# Designing a minibinder for ribosomal-protein-alanine N-acetyltransferase

The target is ribosomal-protein-alanine N-acetyltransferase from Alteromonadaceae.

Target sequence: MVVISAFNEADIAEAYRIFKTSRPNPWTYSTFEKSALNDFSLVAKENNNIVGYVLLSSVLDESTIEDITVDTQHRNKGIARKLMEASFDLAGKMQQQSIFLEVRFSNNAAINLYRSVGFELIGERKNYYDTAVAIDSTTQATQKNAPAAPRENAYVMKKVL

Starting binder: QLYFNASPEDVDDEQIEELRKQLKEFKERNEGGGEEARRAIERAKAQIREYIKYARKNGFSADQ

Co-folded model of the target and the binder:
Amino acid sequence: MVVISAFNEADIAEAYRIFKTSRPNPWTYSTFEKSALNDFSLVAKENNNIVGYVLLSSVLDESTIEDITVDTQHRNKGIARKLMEASFDLAGKMQQQSIFLEVRFSNNAAINLYRSVGFELIGERKNYYDTAVAIDSTTQATQKNAPAAPRENAYVMKKVL
Amino acid sequence: QLYFNASPEDVDDEQIEELRKQLKEFKERNEGGGEEARRAIERAKAQIREYIKYARKNGFSADQ
């Protein structure tokens, strides 16, 4: 059974491991900790193990999903949807009017999921995401001397609460 | 008037929090305000979102 709640300080190290191992250029531990320990961010646990999380920020009545990640071994169990639905409920109780996110335009599965929970495309950011090319080379995620890979555009999506 | 002209790389978390407070105060002073006030509030929200994203994308701003 997946339980979703606010982060405790004890959760940060385990959640950061998931964050760090899920991307080539992770935020620092301190930056992650600040994002996790706010009024909006949520963690998902199964048998007291962290299986995913969603990090949010806010400006006035508008929130933004800064990161949503499910541990690789627990994907395809609806955890991302549960995290988003819990964040919509919490954001509504915190009197937020809308939630924003950015998503790689090539990530059709995520885009379809976001549309199914009420996000709509509202714009685009050019050259926002680093490409996955260096990650696909396994142990050589980034090299200073490698030719610059084209950055991928992001869609900006919004859900009205 | 709301205007933020700092580059995102020069804005830290404390400055972001101050900008949030300034925006909230401006909105309260201009409740029922005209179209210009609404546009200023929308621009400020977008600017602060960009400051937050830059800080997160690059760690915190001190890691330039």

All structures and binding outcomes here are predictions from modelled interfaces, not measurements.

## 1. What does K57->F + Q64->N do to the starting binder?

The mutant is expected to be a stronger binder and becomes the template, the best design so far, on which further mutations are made. In the binder's second helix, K57 lay against target Y128, near the like-charged R151. With the pose shifted, F57 rests on target W27, T31 and E66, while N64 in the binder's tail only grazes the target. Trading charge repulsion for aromatic packing may help, though neither mutation is tested alone.

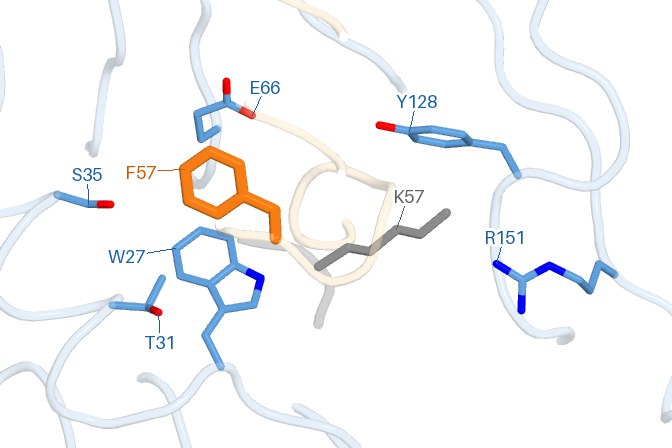
K57->F beside target W27, T31, E66, Y128 and R151, with the old side chain gray, the new one orange and target residues blue. The close-ups each come from a single predicted structure, whose polar contacts are dashed; only those that persist from model to model count as bonds in the text.

## 2. How does K27->W + G59->I compare?

The calculation finds little difference, so the template stays. In the binder's first helix, tryptophan leans on target L60 as lysine did. Binder position 59 swaps a glancing contact with target Y128 for one with R151 as the pose moves. The added bulk appears to buy little.

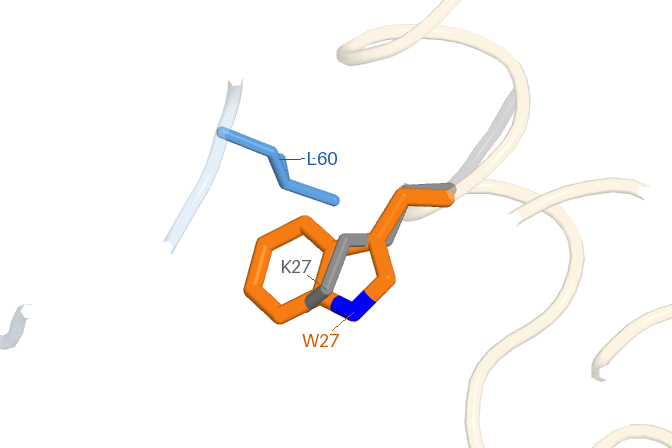
K27->W beside target L60.

## 3. What happens with F57->L?

The modelled interface deteriorates, and F57 is retained. Leucine finds no lasting contact where phenylalanine met target W27, T31 and E66. The binder also shifts, and its tail leaves target D67 and Y129. This single change suggests that the site needs the broad, flat ring, and that being hydrophobic is not enough.

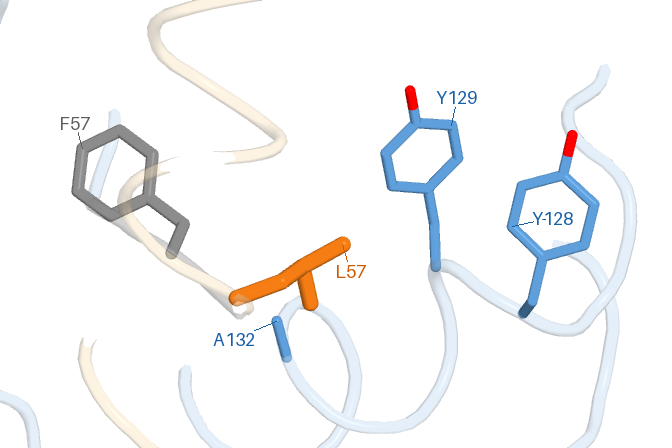
F57->L with target Y128, Y129 and A132, the old binder laid onto the new pose.

## 4. Where does E50->G + F60->I lead?

It gives a predicted weaker binder and is dropped. Glycine removes the salt bridge from the binder's second helix to target R125, and may also loosen that helix. In the tail, F60 lay on target Y128 and Y129, whereas isoleucine meets N25 in an altered pose. Either loss could be responsible.

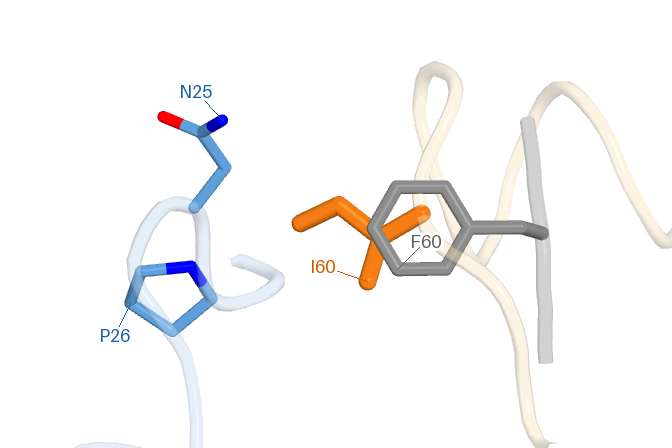
F60->I with target N25 and P26, the old binder laid onto the new pose.

## 5. What comes of R20->K + K24->R + N64->W?

The modelled interface holds about level, leaving the template in place. In the binder's first helix, K20 keeps arginine's hydrogen bond to the backbone of target S58, and R24 sits more firmly on target L60. The pose shifts, and binder W64 finds no stable partner. Gains and losses may cancel.

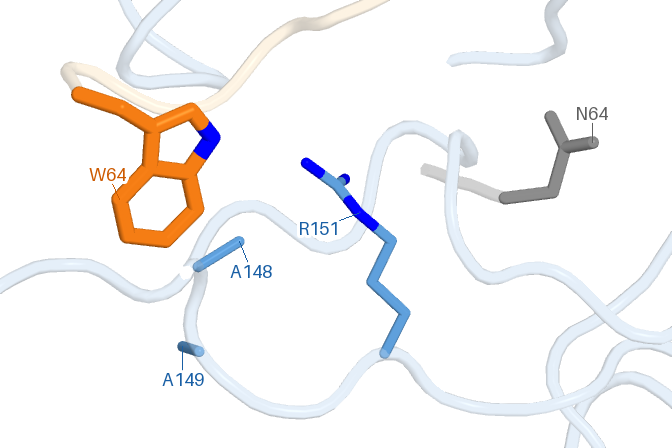
N64->W with target A148, A149 and R151, the old binder laid onto the new pose.

## 6. How does K27->I + I41->W + N64->L fare?

The calculation disfavors it, and it is set aside. Binder L64 gains packing against target I68, A110 and Y114. However, binder I27 only brushes target L60, and W41 loses the faint touch isoleucine had there. A looser hold on L60 may outweigh the gain at the tail.

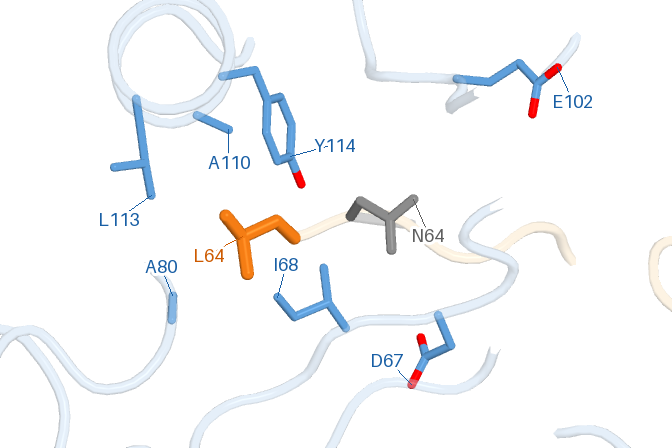
N64->L among target D67, I68, A110 and Y114.

## 7. What is the effect of D63->N?

Predicted binding is essentially unchanged, and the template keeps D63. That aspartate forms a salt bridge with target R104 and lies against Y129. Asparagine instead makes hydrogen bonds involving the backbone, with target E66, E102 and Y129. It looks like an even exchange.

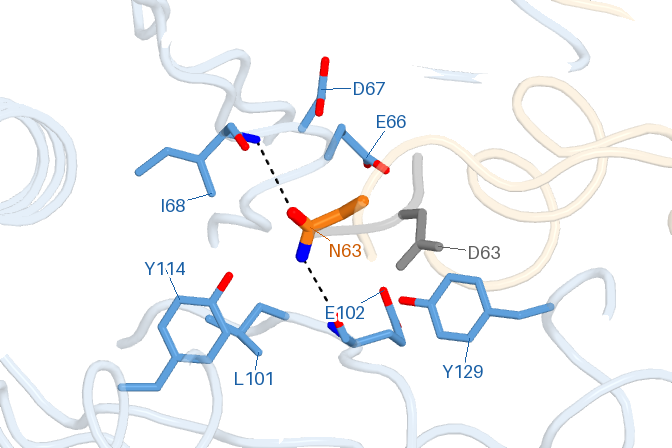
D63->N near target E66, E102 and Y129.

## 8. And F60->Y?

This too is neutral in the calculation and is not adopted. Like phenylalanine, the binder's tyrosine lies against target Y128 and Y129, and it also reaches R151. The shared ring seems to do the work, with little added by the hydroxyl.

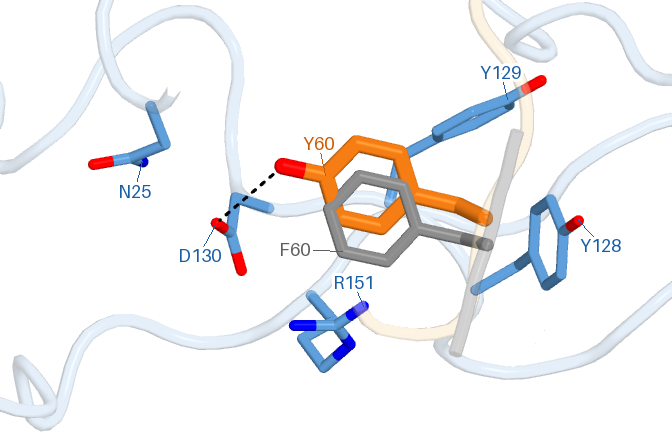
F60->Y beside target Y128, Y129 and R151.

## 9. What does R20->K + S61->P + D63->N bring?

The modelled interface improves, and all three mutations enter the template. Binder K20 preserves the bond to target S58. P61 gives up serine's hydrogen bonds to target E102 and Y128 but packs against Y128 and Y129. N63 trades the salt bridge to target R104 for hydrogen bonds with E66, I68, E102, Y114 and Y129. Nearby, binder A62 now reaches target F19.

Proline may stiffen the tail in a shape that lets asparagine make these bonds. D63->N was neutral alone, but S61->P is never isolated, so the credit belongs to the combination.

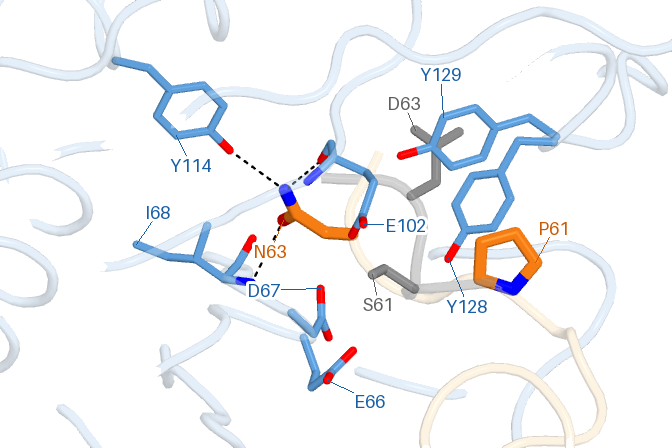
S61->P + D63->N among target E66, I68, E102, Y114, Y128 and Y129.

## 10. How does the binder respond to K20->H + K45->W?

It is expected to be a much weaker binder, with no reliable placement on the target, and the template stands. Binder K45 lays its chain along target V59 and L60 and pairs its charge with D61 and E62. Tryptophan cannot form those salt bridges, and histidine may be too short to reach target S58. Both explanations are inferred from the template alone.

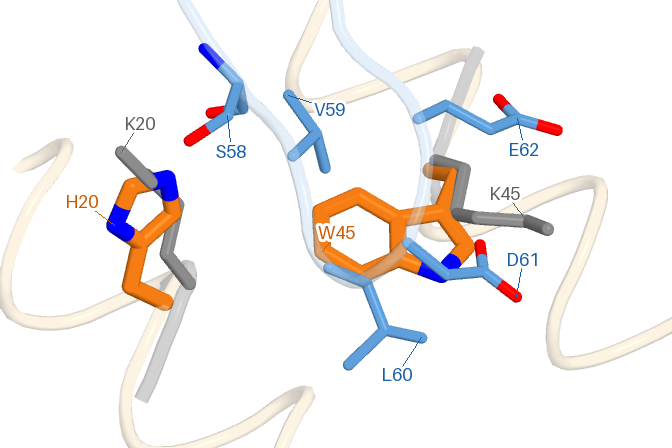
K20->H + K45->W near target S58, V59, L60, D61 and E62, the mutant laid onto the earlier pose.

## 11. What follows from F60->Y + A62->E?

A weaker binder is predicted, so neither is kept. Binder A62 nestles against target F19, W27 and D67, whereas glutamate only skims the surface. Binder Y60 moves from target N25 and W27 to Y128 and R151. Since F60->Y was neutral in an earlier template, suspicion falls on the larger, negative side chain beside the acidic target D67.

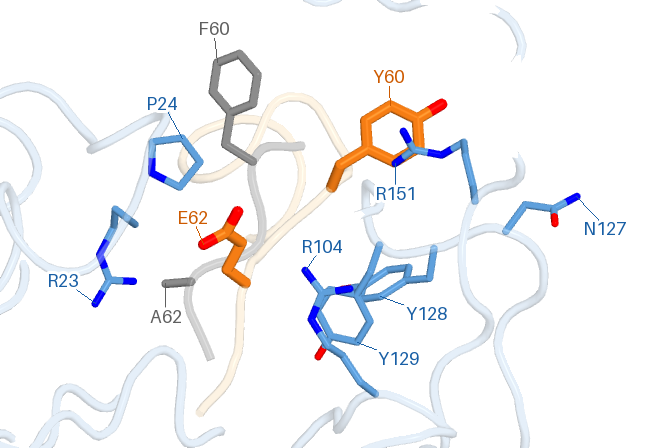
F60->Y + A62->E near target R23, P24, R104, Y128 and R151.

## 12. What does N64->D change?

This mutation is disfavored by the calculation, and N64 remains. In the current template, the binder's last residue hydrogen-bonds to target R104 and N107. Aspartate retains only a light touch on N107. Although an acid might seem to suit an arginine, this tail arrangement apparently prefers the neutral amide.

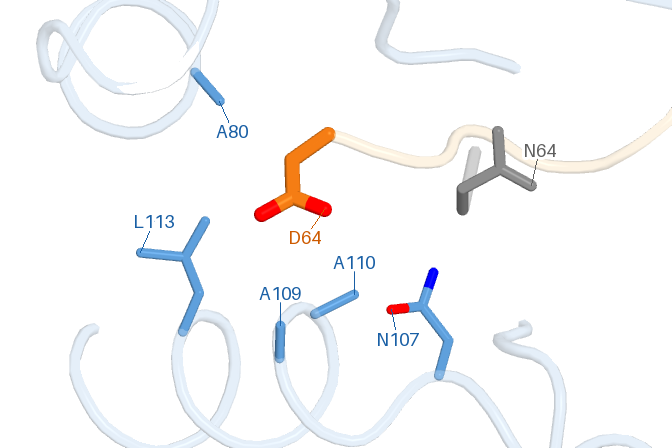
N64->D with target N107, A109 and A110, the old binder laid onto the new pose.

## 13. How does D13->A + E42->F + F57->V turn out?

The modelled interface deteriorates sharply, and the mutant is discarded. Binder A13 loses the salt bridge to target K34. F42 removes a repulsion with target E62 but makes no steady contact. V57 hardly reaches target W27, and in the shifted pose binder A62 leaves F19, R23 and W27. This echoes F57->L, though the other mutations may share the blame.

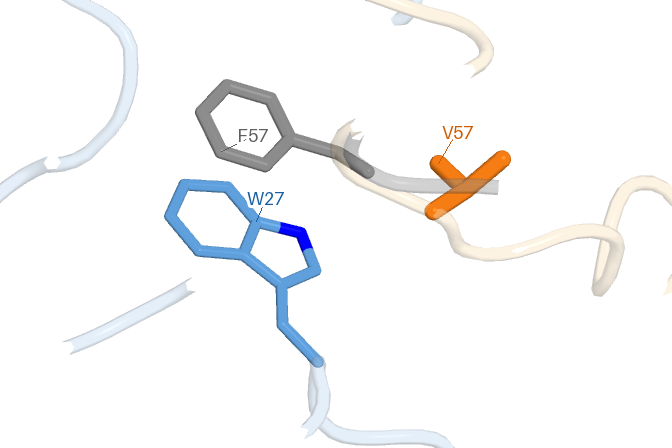
F57->V with target W27, the old binder laid onto the new pose.

## 14. What about P61->Y + A62->L?

Predicted binding weakens, and the template is unchanged. Binder position 61 moves from target Y128 and Y129 to D130, while position 62 leaves F19, W27 and D67 for Y128. The pose shifts, and binder F60 and N63 lose backbone hydrogen bonds. The larger residues probably cannot follow the path of proline and alanine.

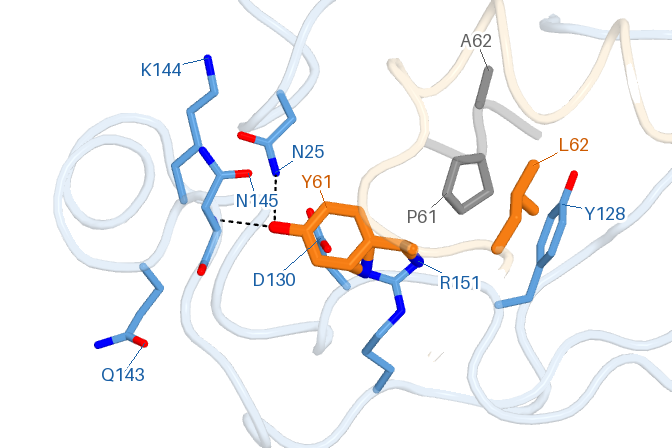
P61->Y + A62->L with target Y128 and D130, the old binder laid onto the new pose.

## 15. What does K27->A do?

The calculation favors it, and A27 joins the template. Alanine sits against target L60 just as lysine did, so the contacts do not explain the gain. Alanine's strong helix preference might help, which would be compatible with tryptophan and isoleucine bringing no benefit here in their combined mutants.

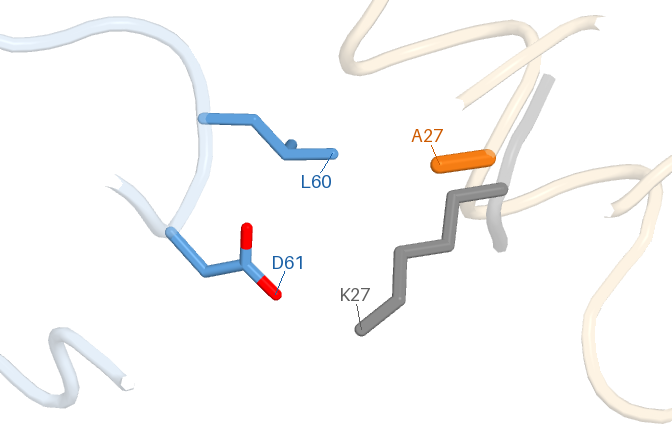
K27->A beside target L60 and D61.

## 16. How is L23->R + F57->Y judged?

It is strongly disfavored by the calculation and goes no further. Binder Y57 keeps phenylalanine's contacts and adds a hydrogen bond to target S35. The binder's new R23 still meets target L60, but its neighbors K24 and A27 lose contact. A charge in this hydrophobic patch is a plausible cause, although a cost from the tyrosine cannot be excluded.

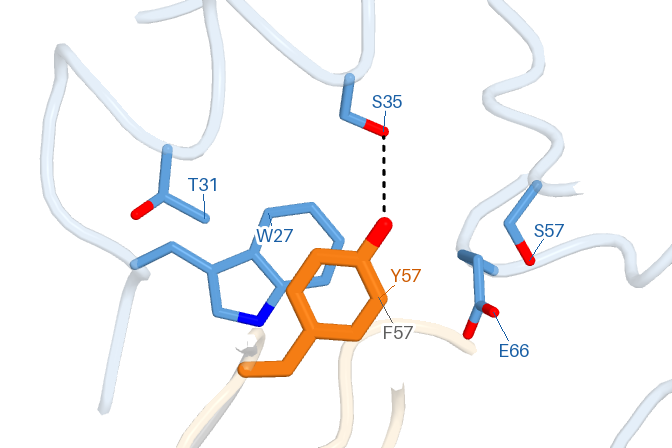
F57->Y among target W27, T31, S35 and E66.

## 17. What results from K45->R + F57->Y + F60->K?

A far weaker binder is expected, and the template holds. Binder R45 keeps the salt bridges to target D61 and E62 but no longer touches L60. Y57 stays on target W27, loses T31 and bonds to the backbone of E66. In the tail, K60 merely brushes target N25 and D130, and A62 comes away from F19, R23 and D67. The damage is too widespread to assign to one mutation.

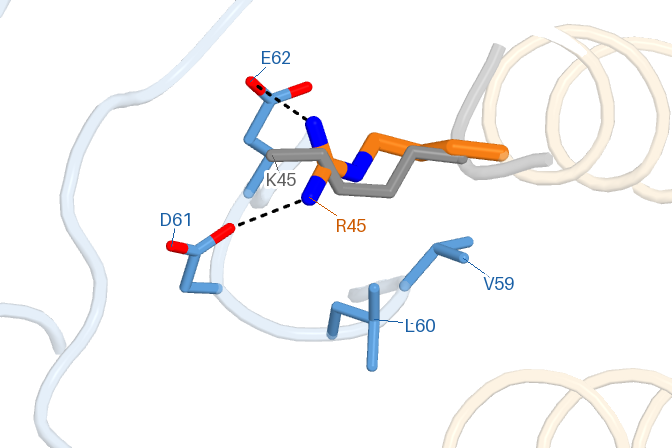
K45->R beside target V59, L60, D61 and E62.

## 18. What happens with I48->K?

Predicted binding falls steeply, with no dependable pose, so I48 stays. This isoleucine in the binder's second helix rests on target V59. Lysine would put a charge into that nonpolar contact, which probably disrupts docking or the binder's own packing.

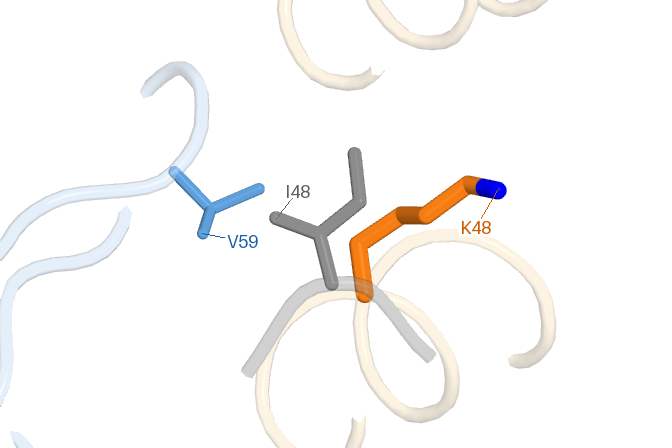
I48->K beside target V59.

## What does this target want from a binder?

The best design is mutant 15, which carries R20->K + K27->A + K57->F + S61->P + D63->N + Q64->N. It is expected to be a much stronger binder than the start, and its interface is modelled with confidence.

Final binder: QLYFNASPEDVDDEQIEELKKQLKEFAERNEGGGEEARRAIERAKAQIREYIKYARFNGFPANN

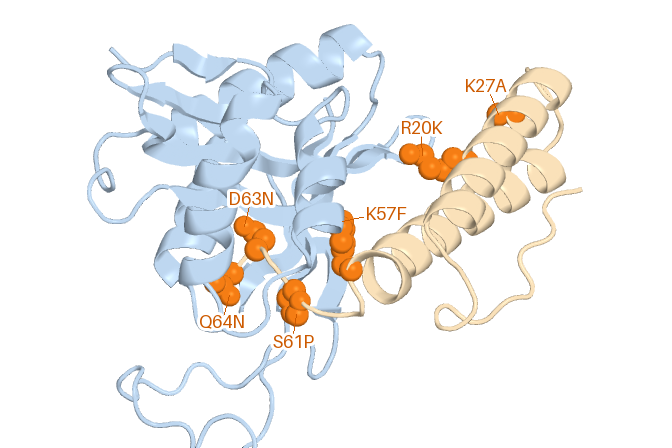
The whole final complex, with the target pale blue, the binder pale orange and the side chains that differ from the start as orange spheres.

The predictions favor nonpolar cover for target V59 and L60, supplied by binder I48, L23 and a small A27, along with the chains of K24 and K45. Around this patch, binder K45 and R49 pair with the acidic target D61–E62 stretch, and K20 bonds to target S58. The design also keeps salt bridges from binder D13, E50 and K53 to target K34, R125 and E66/E102 respectively, though none is tested alone.

At target W27 and T31, the calculation prefers phenylalanine at binder position 57. Leucine is disfavored, and valine and tyrosine appear only in strongly disfavored combinations.

For the tail, the favored pattern is an aromatic ring at 60, proline at 61 against target Y128 and Y129, and a small alanine at 62 against target F19 and W27. Neutral asparagines at 63 and 64 supply hydrogen bonds.

The clearest things to avoid, by these predictions, are lysine at binder position 48, leucine at 57 and aspartate at 64. Combined mutants also caution against a charge at 23, losing the positive charge at 45, and enlarging 61 or 62.